Substitutions in a minibinder against YceD

The surface covered by the starting binder included a helix, the strands beside it and several loops of YceD, the large ribosomal RNA subunit accumulation protein from Pseudomonadota. The binder had three helices and 67 residues. Every structure and binding outcome described here was computed rather than measured.

Target sequence: MSEQAVIDNLDFARNGRVIRGTAPLAGFPRLQDSLLSNQGALNYTLSGKTGAKGEPLLICSIDGKLVLQCQRCLEALEYPLHVESRLRLVQGATQFDDLDDGDEEVDSIPVSAEMDVLALVEDEILLSLPISPLHPPELCLGKGVEKPVNEKGNNPFGVLAALKVK

Starting binder sequence: SEEYKEEIRELYLRLIERMSEYFSEEEKERAEKLLERMISINHLFLIKRAEKQFIEYFEEIRERRRQ

Modelled complex:
Amino acid sequence: MSEQAVIDNLDFARNGRVIRGTAPLAGFPRLQDSLLSNQGALNYTLSGKTGAKGEPLLICSIDGKLVLQCQRCLEALEYPLHVESRLRLVQGATQFDDLDDGDEEVDSIPVSAEMDVLALVEDEILLSLPISPLHPPELCLGKGVEKPVNEKGNNPFGVLAALKVK
Amino acid sequence: SEEYKEEIRELYLRLIERMSEYFSEEEKERAEKLLERMISINHLFLIKRAEKQFIEYFEEIRERRRQ
Repeated sequence: MSEQAVIDNLDFARNGRVIRGTAPLAGFPRLQDSLLSNQGALNYTLSGKTGAKGEPLLICSIDGKLVLQCQRCLEALEYPLHVESRLRLVQGATQFDDLDDGDEEVDSIPVSAEMDVLALVEDEILLSLPISPLHPPELCLGKGVEKPVNEKGNNPFGVLAALKVK
Repeated sequence: SEEYKEEIRELYLRLIERMSEYFSEEEKERAEKLLERMISINHLFLIKRAEKQFIEYFEEIRERRRQ
């Protein structure tokens, strides 16, 4: 139907609907900066479900392959992508502060009558990417170019502890 | 909201700059790239997950310094 599937995500979840698709990598604009090649496509499935407490859920599954840049040798790294994400739909949560109810183990997204499915898929891809993609060590024999900073310096880890903001 | 994303961007850019003496140039560029990935997330609720990943990168750098 539409180039972008747009759904009422609460209705979708409550009726147990399913969307399956194949999307070209070139069609994910935010992903392009992470890819060395945008050739190929990913398969995705979005499923509506009701959780054990009756809460509306979406299950997002994504499968395929990406070509990332190895952060050691800077050459191409084939990366098999397998994502399964469970998302709770929350009401009235257009304001970010209303979502911090202490349930950090379950990802949440707001109820929306017009949710863009491919935008959600792209979010999930971005969130699944390795922080530092690396070949297995035996395939990437280049000398590590990052020299350690002297450990007697400041403790950057202490600054991270102060980041319990917002 | 875009104001929240801008606050996050400013906060973490200052963090990267404060720690830049302890990062290689490549590590600094990577941190900036990861920050852009985080603020590109459309669903603001999911930004918490990206923020945890971003912070884990600094932990990864700390581990490299021990090796």

The binder's second and third helices, and the loop joining them, lay over target D123, E124, L126 and L127, reaching target D107 to P110 on one side and target I131 on the other. Each mutant was made from the running best, initially the starting binder. Residues below belong to the binder unless marked as the target's.

The first mutant carried Q53R in the third helix, where Q53 had hydrogen-bonded to the backbone of target L127 and rested against target I131. Predicted binding suffered. No reliable pose emerged to show why.

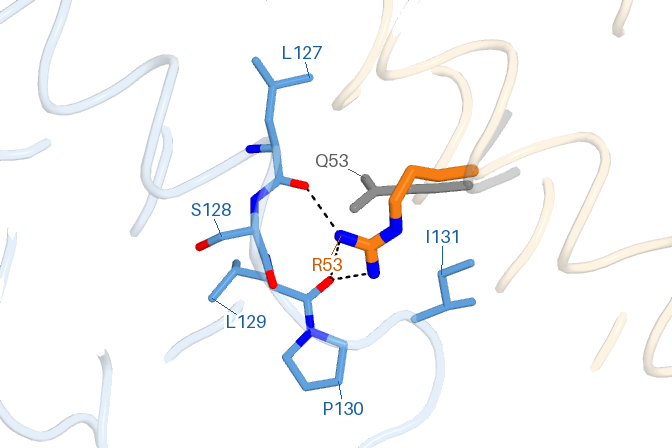
Q53R, with the old side chain gray, the new one orange and target L127 to I131 blue. These views use one predicted model apiece and draw its polar contacts as dashes; some don't hold up in repeat predictions, and the text doesn't count them.

E27Q and L44F came together. E27 had grazed target E146, while L44 had no steady partner. In terms of predicted binding, the pair was a step backward from the running best. The mutant could not be placed confidently, and neither substitution could be singled out.

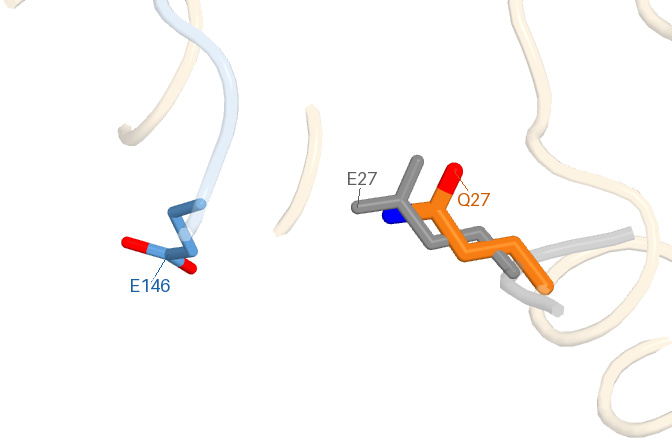
E27Q beside target E146.

Y22N and F58S replaced two aromatic residues. Y22 had touched target V149 and hydrogen-bonded to the backbone of target N154, and F58 had lain against target L160. According to the model, the pair likely diminished binding. The pose was uncertain, but lost aromatic packing was a plausible cause.

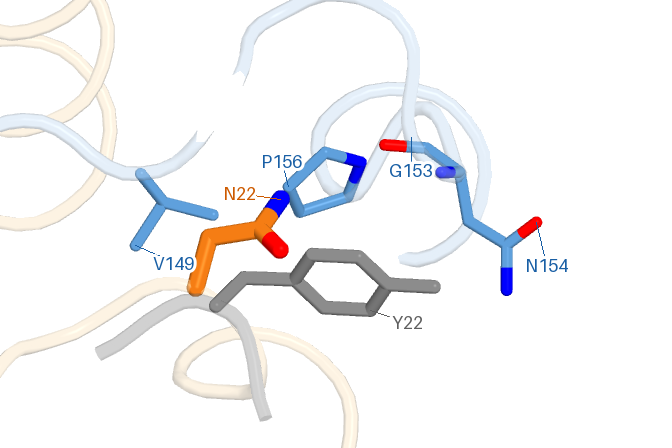
Y22N laid onto the earlier pose, with target V149, N154 and P156.

F45Y and R65L altered both ends of the third helix. F45 had nestled among target V90, A93 and S108 to P110, and R65 against target P148 and V149. The result was predicted to be a far looser binder than the running best. It had no dependable pose. Burying a tyrosine hydroxyl may have been costly, though R65L could equally have contributed.

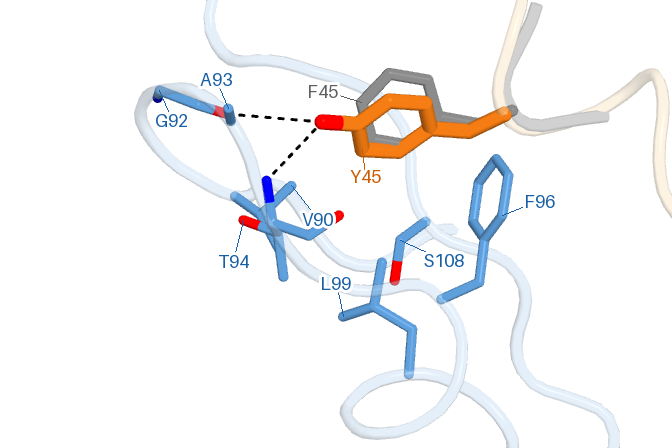
F45Y among target V90, A93, F96 and S108.

R49A removed an arginine that had formed salt bridges with target D107 and E124 and leaned on target L127. Following this substitution, the target was expected to be bound far worse. No clear pose remained, probably because alanine could not pair with the two acidic side chains.

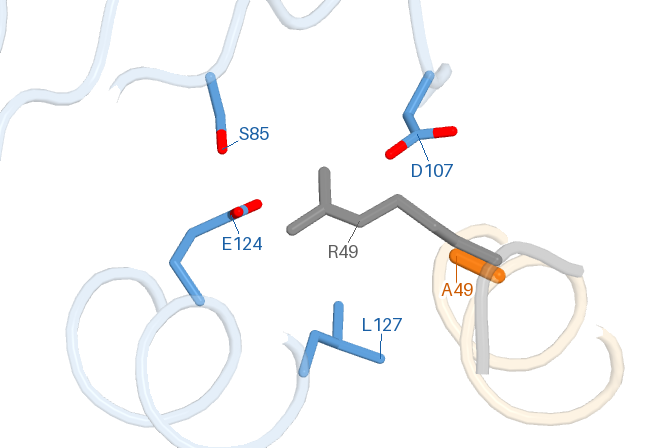
R49A with target S85, D107, E124 and L127.

Y4E and R65N changed residues near the binder's termini, where Y4 had touched target K166 and R65 had met target P148 and V149. Modelled binding suffered greatly. Without a trustworthy pose, the loss could not be traced to either position.

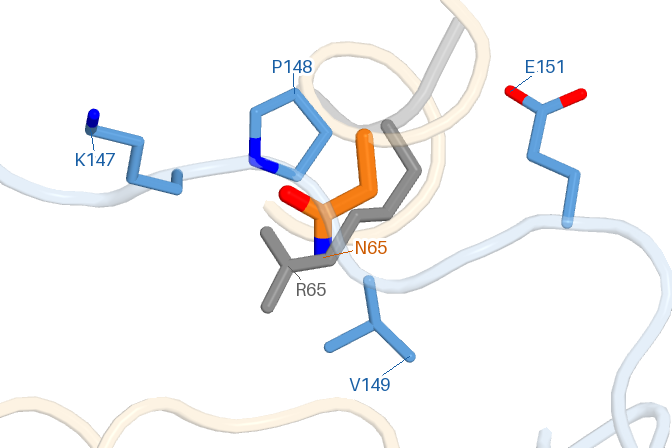
R65N laid onto the earlier pose, with target P148, V149 and E151.

F45S put a small polar residue in place of the ring that had contacted target V90, A93 and S108 to P110. In terms of predicted binding, it was an improvement, and it was carried forward. S45 hydrogen-bonded to the backbone of target S108, suggesting that this strand was better served by a compact polar partner than by a bulky ring.

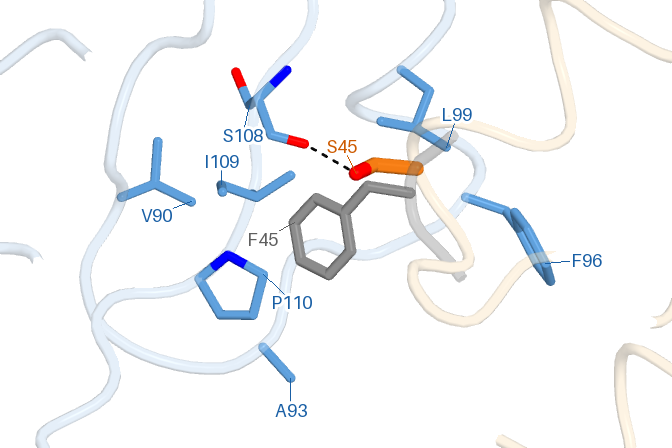
F45S with target V90, A93 and S108 to P110.

E7R reversed a charge in the first helix, at a position with no lasting target contact. By the model's account, it likely had no effect on binding, and it was not kept. R7 also found no partner, presumably lying too far from the target to matter.

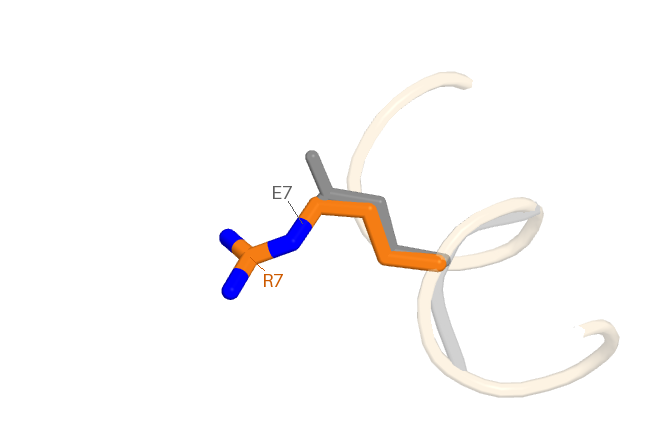
E7R with the old binder laid onto the new pose and no target residue close enough to draw.

S40R and L46I flanked the binder's second loop. S40 had contacted target R30, partly through a backbone hydrogen bond, and L46 had sat against target D107, I109 and L127. The mutant was computed to be a far looser binder than the running best. Its placement was unresolved, but either a long arginine or a differently branched isoleucine might have spoiled a close fit.

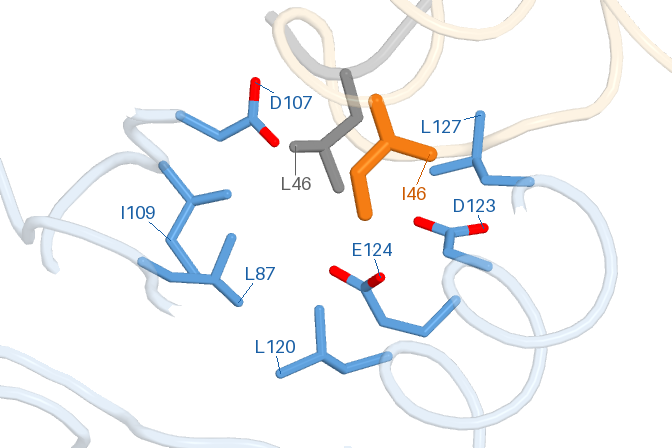
L46I laid onto the earlier pose, with target L87, D107, I109 and L127.

N42E was combined with Q53R. The N42 backbone had hydrogen-bonded to target D123, and Q53 had engaged target L127 and I131. Following both changes, the target was predicted to be bound about as well as by the running best, which stayed in place. E42 kept the backbone bond and touched target R30, while R53 bonded to the backbone of target L127, S128 and L129. Elsewhere, L11 reached target L160 and R49 bonded to target S85. These added contacts brought no net gain, although R53 appeared tolerable alongside E42 and S45.

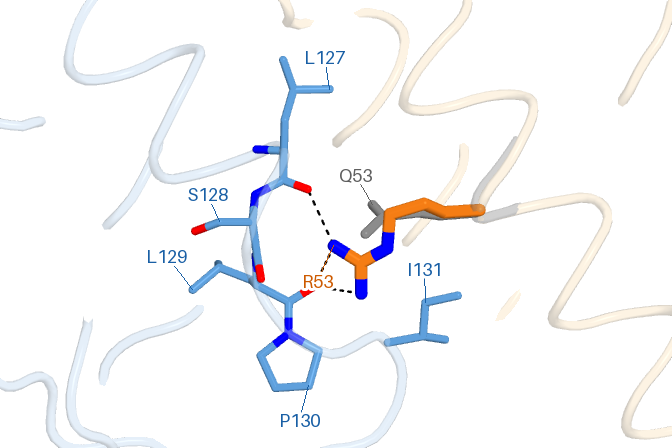
Q53R with target L127 to I131, the old binder laid onto the new pose.

S24T, in the first loop, and L44V, at the start of the third helix, replaced residues without steady target contacts. Predicted binding improved, and both were carried forward. Neither new residue engaged the target consistently, so the contacts did not explain the gain.

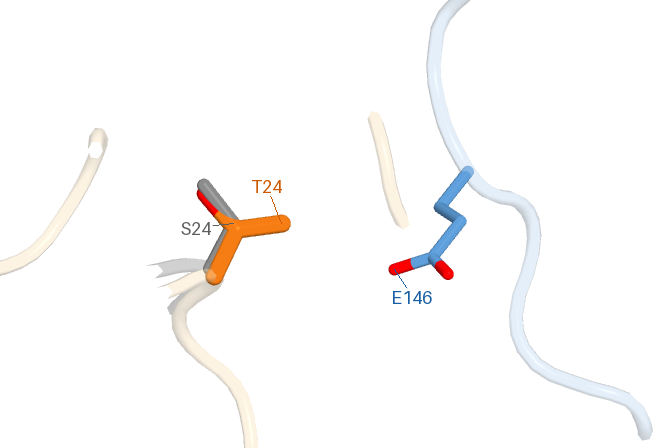
S24T with target E146, the old binder laid onto the new pose.

R37Y and E60S followed. R37 had hydrogen-bonded to target S34 and lain along target L126 and L129, while E60 had bonded to target S132. In modelled binding, this was a long step backward. No convincing pose was found. Tyrosine may have lacked arginine's flexible reach, or serine may have been too short to replace glutamate.

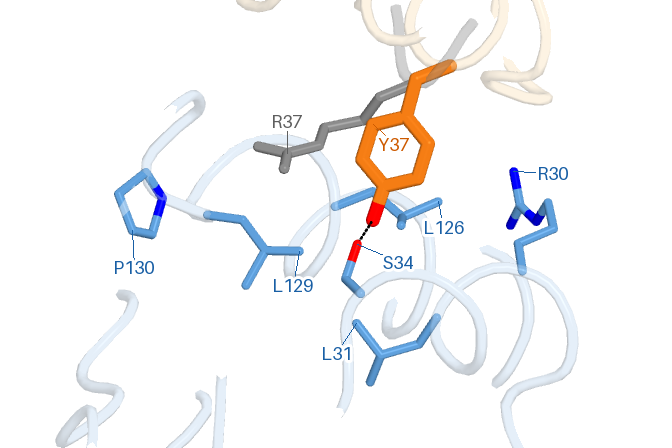
R37Y with target S34, L126 and L129.

N42Y and R64Y introduced tyrosines where the N42 backbone had bonded to target D123 and R64 had brushed target S132. The model indicated that binding was likely unchanged, and neither was kept. In a shifted pose, Y42 touched target A119 and preserved the backbone bond, while Y64 had no steady partner. Position 42 probably tolerated the change because its main chain made the bond.

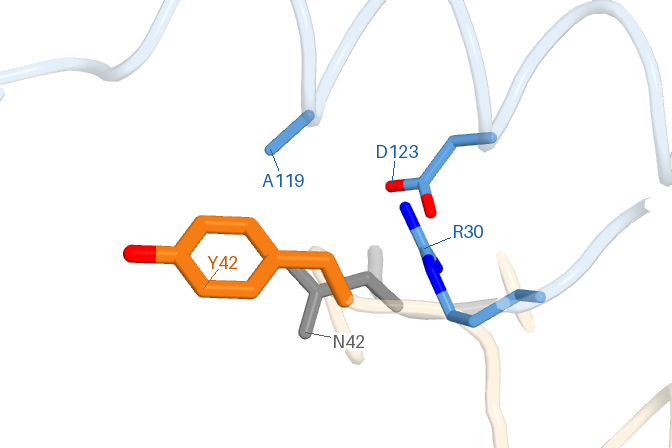
N42Y with target R30, A119 and D123.

E26P and A50L changed the second and third helices. E26 had no regular target contact, and A50 had only just reached target L127. The result was predicted to be a tighter binder and became the running best. P26 made no steady contact, but L50 packed against target L127. As the pose shifted, binder R30 traded its bond to the target I131 backbone for packing on target I131 and S132, and R37 bonded to the target L126 backbone. Q53 lost its bond to target L127 and its packing on target I131. Fuller hydrophobic cover of target L127 may have helped, though proline could also have steadied the start of its helix.

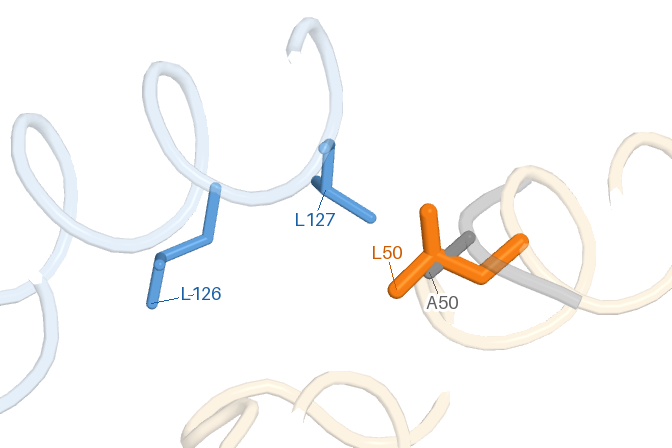
A50L beside target L126 and L127.

T24P and L34E replaced a loop residue with no steady partner and a second-helix leucine that had rested on target I131. Following these substitutions, the target was expected to be bound far worse. The pose was indeterminate. A charge beside the hydrophobic isoleucine was a likely penalty, although proline might also have distorted the loop.

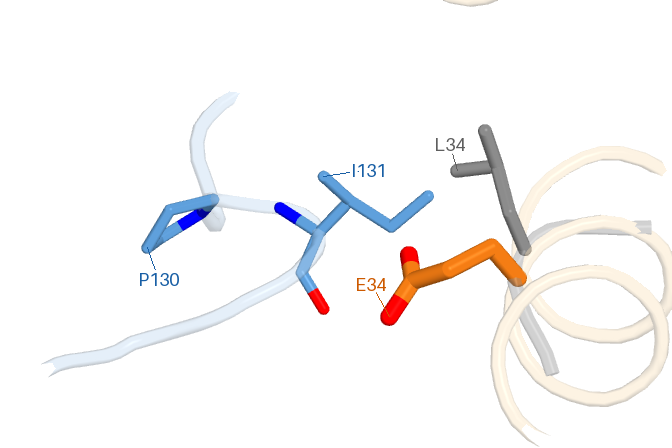
L34E laid onto the earlier pose, with target P130 and I131.

L34A and K48L shortened that same leucine at target I131 and removed a lysine that had skimmed target D107. Computed binding suffered heavily. A34 still touched target I131 and L48 had no steady partner, but the pose moved. Binder R30 lost its packing on target I131, R37 its bond to target L126, and H43 its backbone bond to target D123. New contacts from M19 to target F157 and from Q53 to the target L127 backbone apparently did not compensate.

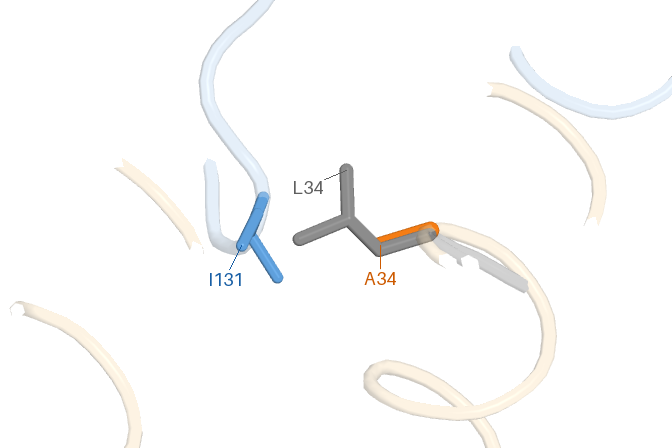
L34A with target I131, the old binder laid onto the new pose.

N42P and K48P placed prolines where the N42 backbone had bonded to target D123 and K48 had lightly touched target D107. In terms of predicted binding, the pair was a large step backward. No reliable pose resulted. Proline lacks a backbone amide hydrogen, so it could have removed the bond at position 42, disrupted the helix at position 48, or both.

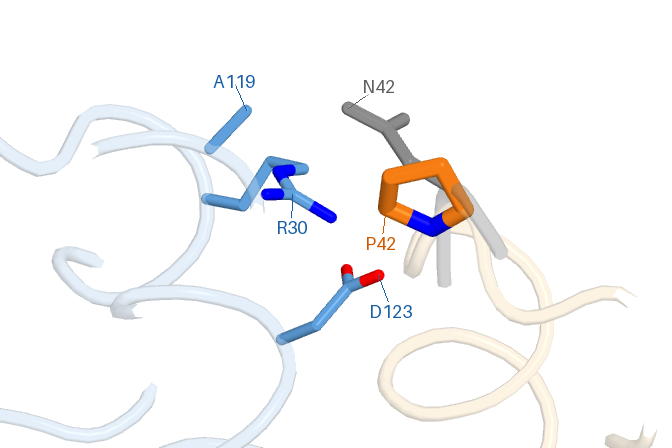
N42P laid onto the earlier pose, with target R30, A119 and D123.

R30K and L46N were made together. Binder R30 had lain against target Q71, I131 and S132, and L46 among target L87, D107, I109 and L127. From what the model showed, they likely diminished binding sharply. The mutant could not be positioned with confidence. Asparagine seemed ill suited to that largely hydrophobic pocket, though its effect was not isolated.

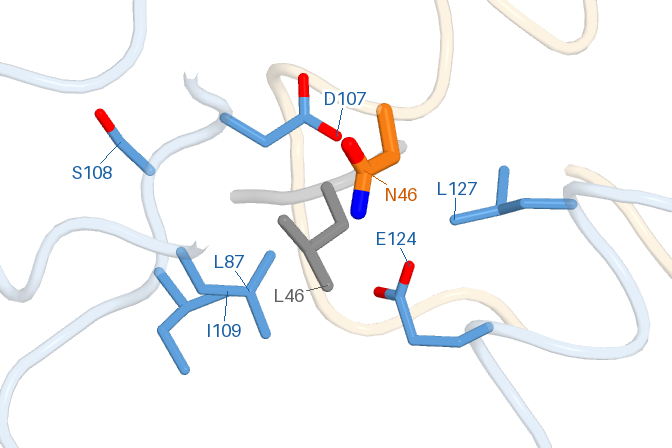
L46N with target L87, D107, I109 and L127.

A31Y and R49N replaced an alanine that had grazed target I131 and the arginine that had engaged target S85, D107, E124 and L127. The mutant was predicted to be a far looser binder than the running best. Y31 met target F157, and N49 retained only target L127. The shifted pose added contacts with target R30, S34 and L127, but binder R30 lost its packing on target I131 and S132, and R37 its bond to target L126. As with R49A, the missing salt bridges were a likely cause.

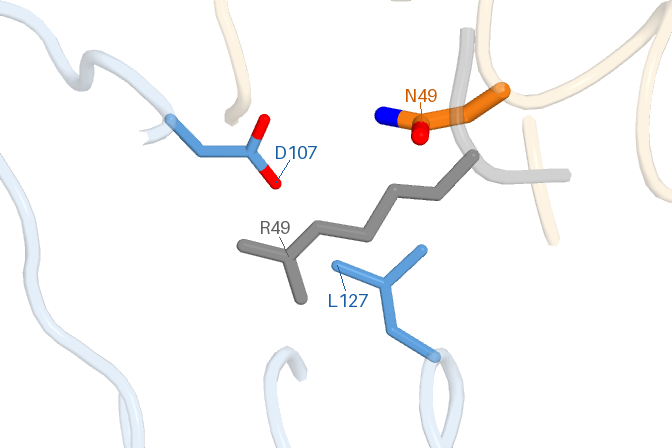
R49N with target D107 and L127, the old binder laid onto the new pose.

The best design overall carried S24T, E26P, L44V, F45S and A50L. It was predicted to bind far better than the start, with a confidently modelled interface.

Final binder sequence: SEEYKEEIRELYLRLIERMSEYFTEPEKERAEKLLERMISINHVSLIKRLEKQFIEYFEEIRERRRQ

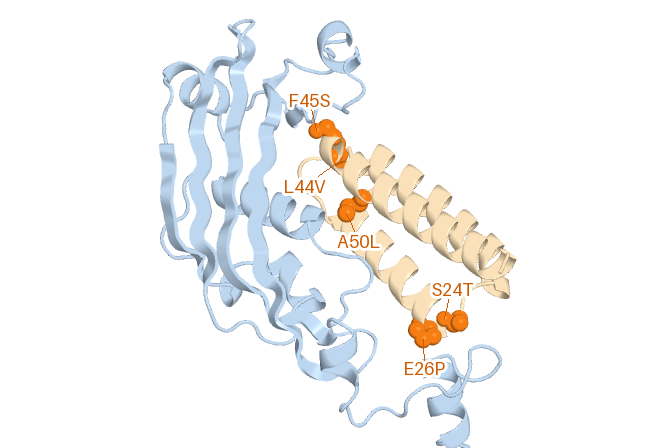
The whole final complex, with the target pale blue, the binder pale orange and side chains that differ from the start as orange spheres.

The predictions favored hydrophobic cover of target L127 by I41, L46 and L50, next to an arginine at position 49 that paired with target D107 and E124. They preferred serine to phenylalanine at position 45, facing the target S108 backbone. N42 and H43 held target D123 through their backbones, and position 42 accepted glutamate or tyrosine. Farther along, R37 and Q53 supplied long polar side chains to the target backbone between L126 and I131, while binder R30, L34 and Y57 packed around target I131.

The clearest thing to avoid was losing R49. The predictions also disfavored mutants that replaced L34, R37 or L46, or put prolines at positions 42 and 48, although that evidence came from paired substitutions. Extra contacts alone did not ensure better predicted binding.